Designing a minibinder against a gamma-butyrobetaine hydroxylase-like domain

Our target is a gamma-butyrobetaine hydroxylase-like N-terminal domain-containing protein from Planctomycetia, possibly just one domain of it.

Target sequence: MDAPKSIEASRDDRELRITWNDGHQSAYGFKYLREQCQCAQCVDEITGELLLDPDSVPTDIQINDAKLVGNYALKIIWSNGHDTGLYTWIRLRELCHSSTGQQPPTGTDD

Starting binder, 91 residues: NNVERAEEELEELFARLMEARDIIRMIRAAEGEEAERLLRELKRLLRDVKRDYLRNVRRYVSPKRRREFERMLSRLELAAKILEERIKAAQ

In silico complex, binder last:
Amino acid sequence: MDAPKSIEASRDDRELRITWNDGHQSAYGFKYLREQCQCAQCVDEITGELLLDPDSVPTDIQINDAKLVGNYALKIIWSNGHDTGLYTWIRLRELCHSSTGQQPPTGTDD
Amino acid sequence: NNVERAEEELEELFARLMEARDIIRMIRAAEGEEAERLLRELKRLLRDVKRDYLRNVRRYVSPKRRREFERMLSRLELAAKILEERIKAAQ
Repeated sequence: MDAPKSIEASRDDRELRITWNDGHQSAYGFKYLREQCQCAQCVDEITGELLLDPDSVPTDIQINDAKLVGNYALKIIWSNGHDTGLYTWIRLRELCHSSTGQQPPTGTDD
Repeated sequence: NNVERAEEELEELFARLMEARDIIRMIRAAEGEEAERLLRELKRLLRDVKRDYLRNVRRYVSPKRRREFERMLSRLELAAKILEERIKAAQ
């Protein structure tokens, strides 16, 4: 899976926006994206059981930093200190189909 | 320095293992030639990740990080073996 064409975080809208190489555009609310983290602290590696308590995620959570990890994933460092969240491009594209990706937010020309 | 470089590479290797998890999911939903192709990709990916880890990373990272990585790698290798046996049986 190839890295997307662009990635933009809006602090005001609390949303990550991605434009993919095929022209598809997706948007992910920060709280939702944090809740979907697949790292070993959030999901049991063996059973797939959710370890993250969704109620522990602040509604006003922000992205403090986001970095590309090679050509494979986006690393997100969250304002509540969670810093092990890696999101593969495959995973992000899947989340688009199962979340708010059907209704893009405002400003697709950012 | 070697420790900082190894930690950066470890992060990339974790991302590649998560990609392997995604491929496993794709194999489970695929059939025939597509499943075989994905399995070959998965096996190559795990082999390359393991090689790079052992060569460049393992000795420079903490025992805790080694245990985390090696646990995930071993589980994915087992999953790949199980999928391979399933695909062989379907032929």

The site on the target includes a loop from Gln38 to Gly48, carrying acidic Asp44 and Glu45 beside Ile46; a largely hydrophobic patch of Val69, Tyr72 and Leu86; and a helix bearing Ile90, Arg91 and Glu94. The binder meets it with helices 1 and 3.

All structures and binding effects here are computed rather than measured, and may be mistaken. Each round makes an edit to the incumbent, the best binder so far.

Weaker or stronger: the binder with Arg75→Glu, in helix 3? Prediction: neither. The arginine rests against target Ile46, whereas glutamate sits near the like charge of target Glu45. That looks unfavorable, so the contacts don't explain the tolerance. The starting design remains the incumbent.

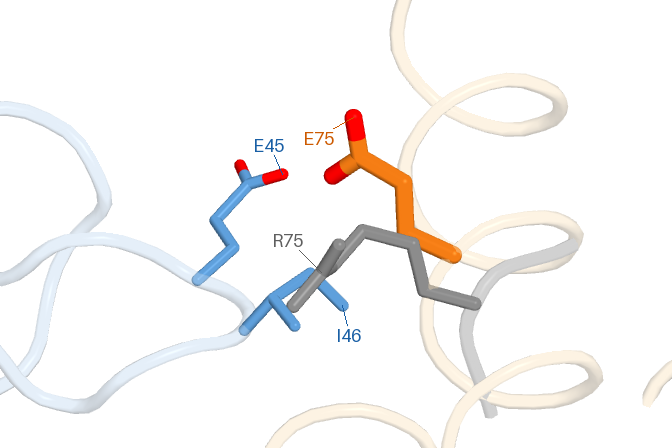
Arg75→Glu beside target Glu45 and Ile46, with the old side chain gray, the new one orange and target residues blue. Throughout, dashed lines are the polar contacts of just the one model drawn; the discussion ignores those that don't recur across predictions.

Does Glu19→Gln, in helix 1, do anything to binding at all? Prediction: yes, it strengthens it greatly. Glutamate only grazes target Met1, Tyr72, Thr88 and Ile90, while glutamine settles against Tyr72. A neutral amide probably costs less to shield from water there. Elsewhere, binder Arg21 gains a hydrogen bond to the backbone of target Asp44, and binder Arg75 a salt bridge to its side chain. We carry this edit forward.

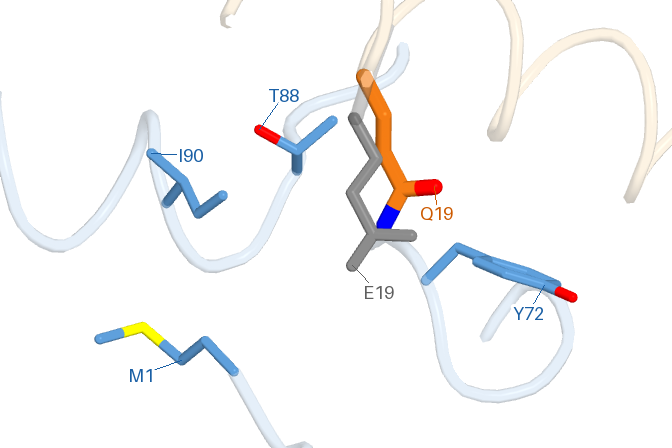
Glu19→Gln with target Met1, Tyr72, Thr88 and Ile90.

Suppose Met18→Glu were introduced into helix 1. What would happen to binding? Prediction: it would probably weaken sharply. Methionine lies against target Gln38 and Leu86. The variant cannot be placed reliably on the target, so we can only infer that charge is unwelcome at this spot. Methionine stays.

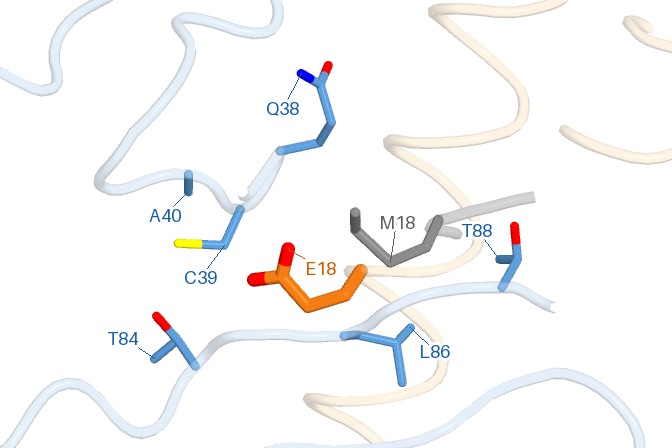
Met18→Glu with target residues including Gln38 and Leu86.

Tell me if Arg21→Met, in helix 1, compromises binding. Prediction: it doesn't; it strengthens it. Arginine hydrogen-bonds to the target backbone at Gln38, Val43 and Asp44 and leans on Glu45; methionine keeps only the Glu45 contact. Perhaps those bonds fail to repay the cost of burying a charge. Binder Glu11 and Met72 also gain packing against target Lys75 and Glu45, respectively. This becomes the incumbent.

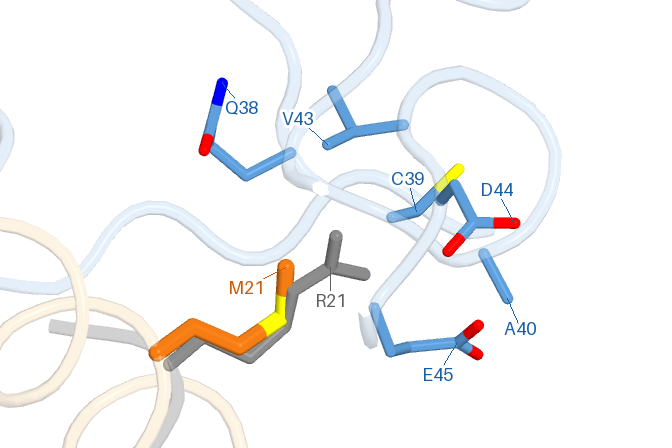
Arg21→Met with target residues including Gln38, Val43, Asp44 and Glu45.

Weaker or stronger: this new incumbent with Met18→Glu? Prediction: weaker. This time glutamate touches target Gln38 and Leu86 just as methionine does, and binder Met21 adds contact with target Val43. The partners are the same, but a carboxylate presumably suits leucine poorly. We keep methionine.

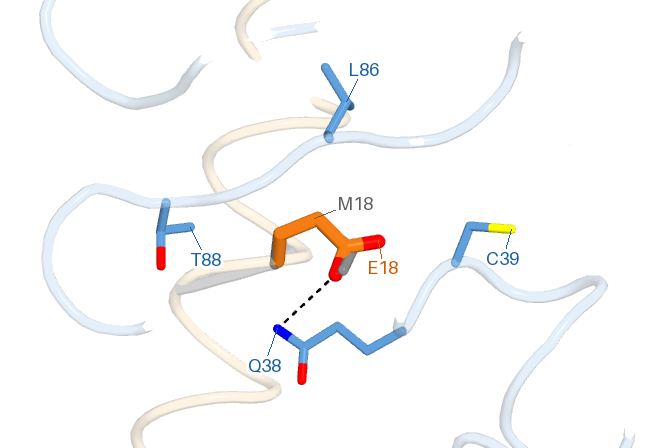
Met18→Glu with target Gln38, Cys39, Leu86 and Thr88.

Does Glu12→Gln, in helix 1, do anything to binding? Prediction: not really, it's neutral. Both side chains lie against target Gly70 and Tyr72, suggesting that this contact needs no charge. Glutamine also reaches target Val69, and binder Glu11 pairs with target Lys67, without evident benefit. The incumbent stands.

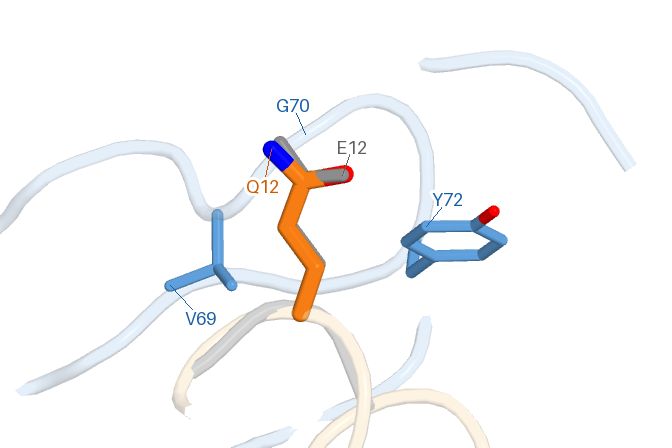
Glu12→Gln with target Val69, Gly70 and Tyr72.

Suppose we put Ala15→Val into helix 1. What would happen? Prediction: binding would probably weaken. Alanine sits against target Tyr72, and valine additionally meets Val69, Ala73 and Leu86. Yet binder Glu11 loses its packing against target Lys75, and binder Arg16 against target Tyr72. The extra bulk may wedge the helix away, and we leave the edit behind.

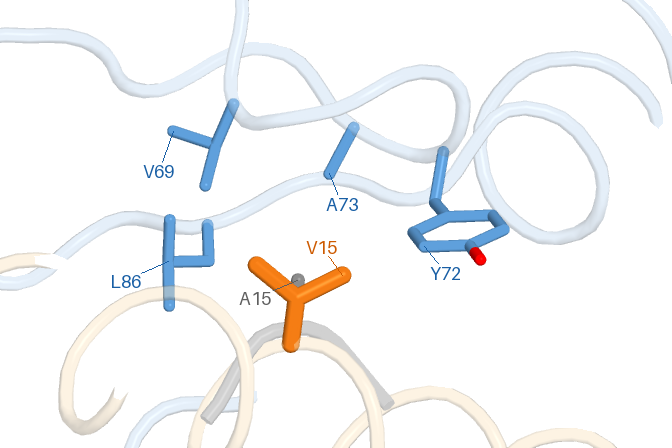
Ala15→Val with target Val69, Tyr72, Ala73 and Leu86.

Tell me if Arg28→Leu, in helix 1, compromises binding. Prediction: yes, severely. Arginine donates a hydrogen bond to the backbone of target Ile46; leucine's side chain cannot, and finds no lasting contact. Binder Leu76 and Leu78 also lose touch with target Glu45 and Ile46, so the arginine may hold this loop against helix 3. It stays.

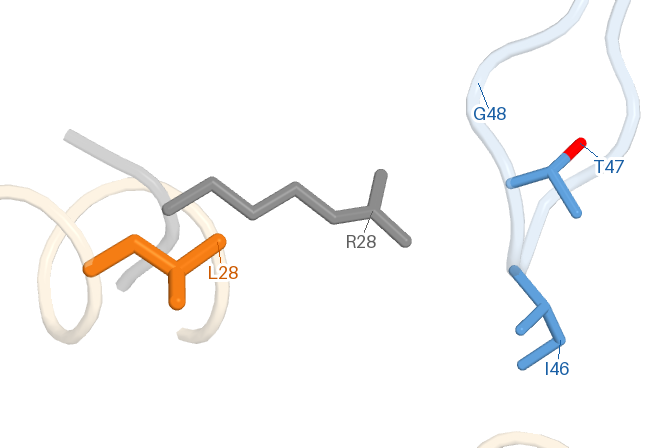
Arg28→Leu with target Ile46, Thr47 and Gly48.

Weaker or stronger: the binder with Ala15→Asn? Prediction: much weaker. Alanine fits against target Tyr72, but with asparagine no dependable bound arrangement emerges. Crowding is again plausible, perhaps compounded by a polar group in hydrophobic surroundings. We discard the edit.

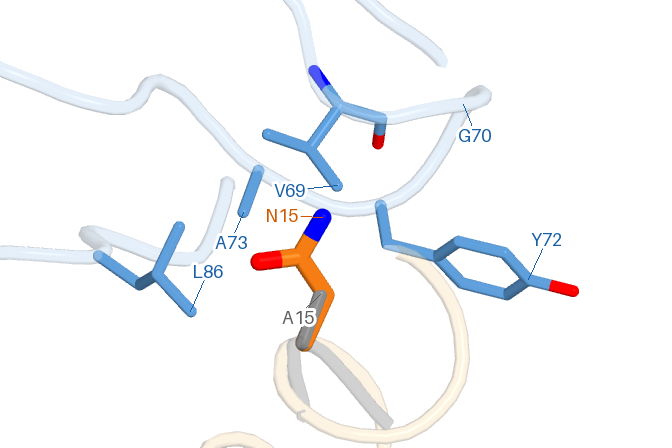
Ala15→Asn, overlaid on the earlier design's pose, with target residues including Val69, Tyr72 and Leu86.

Does Leu76→Gln, in helix 3, affect binding at all? Prediction: not really. Either residue rests on target Glu45, so this contact apparently needn't be hydrophobic. Binder Met18 picks up target Cys39, but the incumbent holds its place.

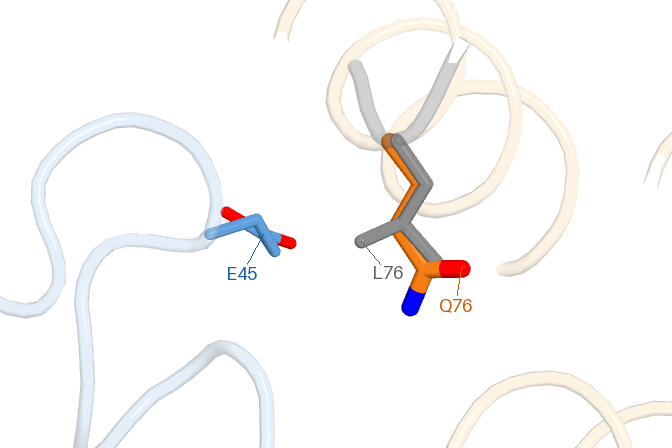
Leu76→Gln with target Glu45.

Suppose Glu8→Lys were introduced, early in helix 1. What would happen to binding? Prediction: probably little change at all. Neither side chain consistently reaches the target, which likely explains why reversing the charge is tolerated. Binder Glu11 trades packing against target Lys75 for a salt bridge with Lys67. We don't adopt the edit.

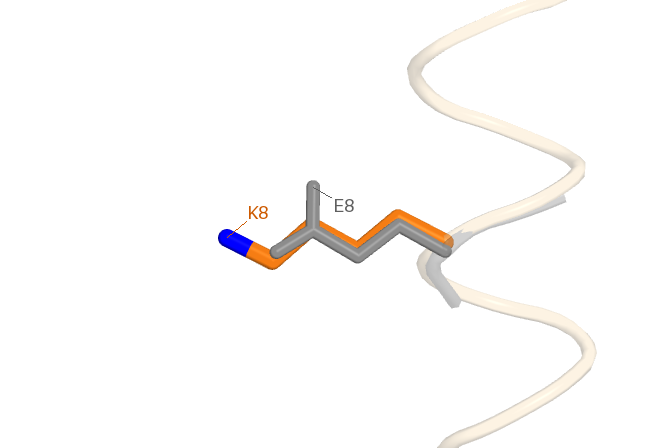
Glu8→Lys, with no target residue close enough to draw.

Tell me if Arg25→Gln, in helix 1, compromises binding. Prediction: yes, binding is badly compromised. Arginine hydrogen-bonds to target Gln38 and forms a salt bridge with Glu94, which seemingly outweighs the like charge of target Arg91 nearby. The shorter, neutral glutamine holds on to nothing. New contacts from binder Glu11 and Glu12 to target Lys67 and Val69 don't compensate, so arginine stays.

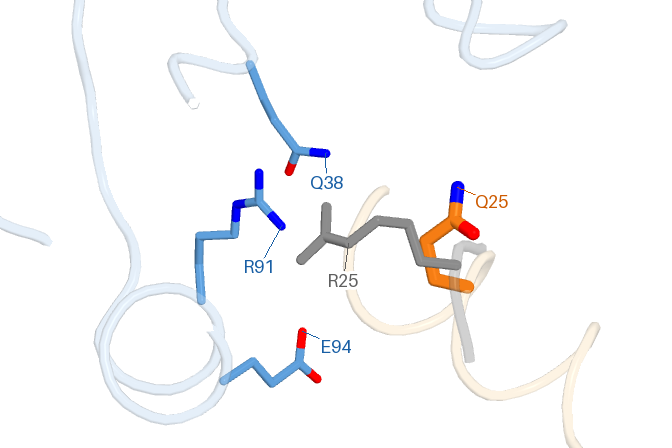
Arg25→Gln with target Gln38, Arg91 and Glu94.

Weaker or stronger: the binder with Met72→Arg, in helix 3? Prediction: stronger. Methionine simply touches target Glu45. Arginine adds a salt bridge to it, hydrogen-bonds to the backbone of target Gln38 and lies across Cys39 and Ala40. A long, positive donor seems well matched to this acidic loop. Binder Arg28 also gains a hydrogen bond to the backbone of target Glu45, and binder Ala79 meets target Ile46. We have a new incumbent.

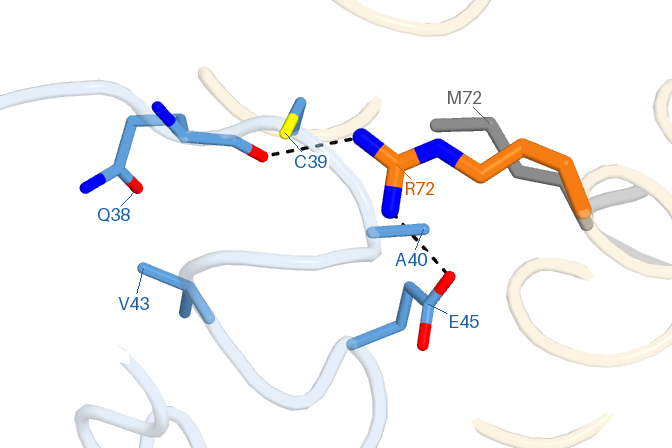
Met72→Arg with target Gln38, Cys39, Ala40, Val43 and Glu45.

Does Phe14→Val, in helix 1, do anything to binding? Prediction: yes, it weakens it. Phenylalanine only brushes target Leu86 while valine makes firmer contact, so the local picture doesn't explain this. The newly gained contacts of binder Arg28 and Ala79 disappear, hinting that the ring helps position the helices. We keep it.

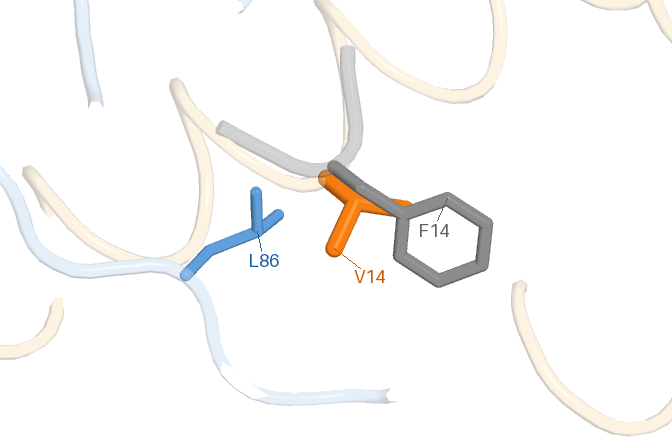
Phe14→Val with target Leu86.

Suppose we introduced Ala15→Leu. What would become of binding? Prediction: it would probably weaken greatly. Alanine now nestles against target Val69 and Tyr72, whereas the leucine variant has no trustworthy placement. Taken with valine and asparagine, this points to size as the main limit. Alanine stays.

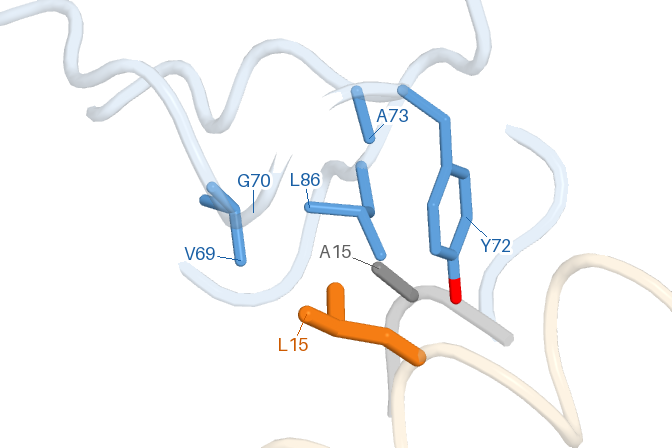
Ala15→Leu, overlaid on the earlier design's pose, with target residues including Val69, Tyr72 and Leu86.

Tell me if Arg75→Lys compromises binding. Prediction: yes, it does. Lysine preserves the packing against target Glu45 and Ile46 but loses arginine's salt bridges to Asp44 and Glu45. Binder Arg28 loses its bond to target Glu45, and binder Arg72 its contact with target Cys39. Glutamate's tolerance in the first round may reflect a starting design with no such bridges to lose. We retain arginine.

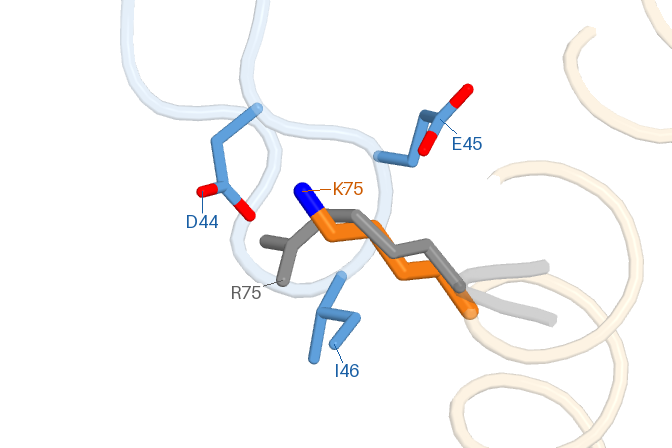
Arg75→Lys with target Asp44, Glu45 and Ile46.

Weaker or stronger: the binder with Arg72→Gln? Prediction: neither. Glutamine still touches target Glu45, but gives up the salt bridge and the contacts with Gln38, Cys39 and Ala40. Binder Arg28 loses its bond to target Glu45 too. The contacts don't explain this tolerance, which cautions us against crediting charge for the earlier gain. The incumbent stands.

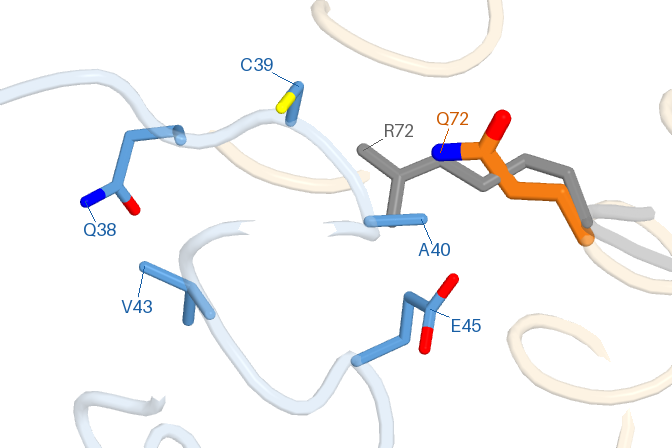
Arg72→Gln with target Gln38, Cys39, Ala40, Val43 and Glu45.

The best design overall carries Glu19→Gln/Arg21→Met/Met72→Arg. It is predicted to bind far better than the starting binder, through a confidently modelled interface.

Final sequence: NNVERAEEELEELFARLMQAMDIIRMIRAAEGEEAERLLRELKRLLRDVKRDYLRNVRRYVSPKRRREFERRLSRLELAAKILEERIKAAQ

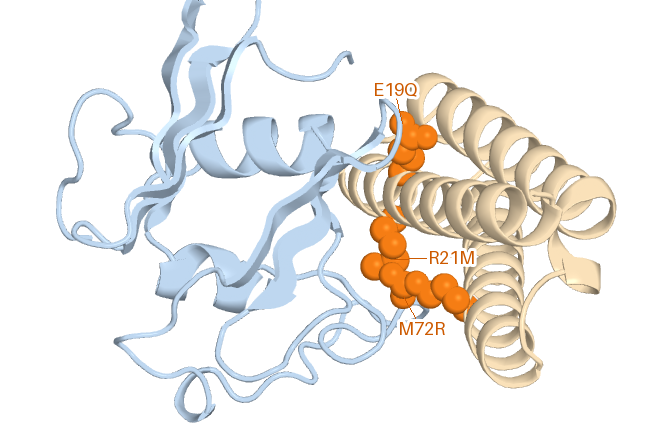
The final complex, target pale blue and binder pale orange, with side chains that differ from the start as orange spheres.

So what does this target want from a binder? Along binder helix 1, the predictions favor phenylalanine over valine at 14, a tiny alanine at 15, nonpolar methionines at 18 and 21, and a neutral glutamine at 19 against target Tyr72. They favor arginines for the polar contacts: binder position 25 for target Gln38 and Glu94, 28 for the target loop's backbone, and 75 for its Asp44 and Glu45. At binder position 72, arginine is preferred to methionine, though polar glutamine does about as well. Binder positions 8, 12 and 76 tolerate the edits tried.

In the binder, the predictions argue against added bulk at 15, negative charge at 18 or 19, stripping away the arginine contacts at 25 or 28, and assuming that lysine can stand in for arginine at 75.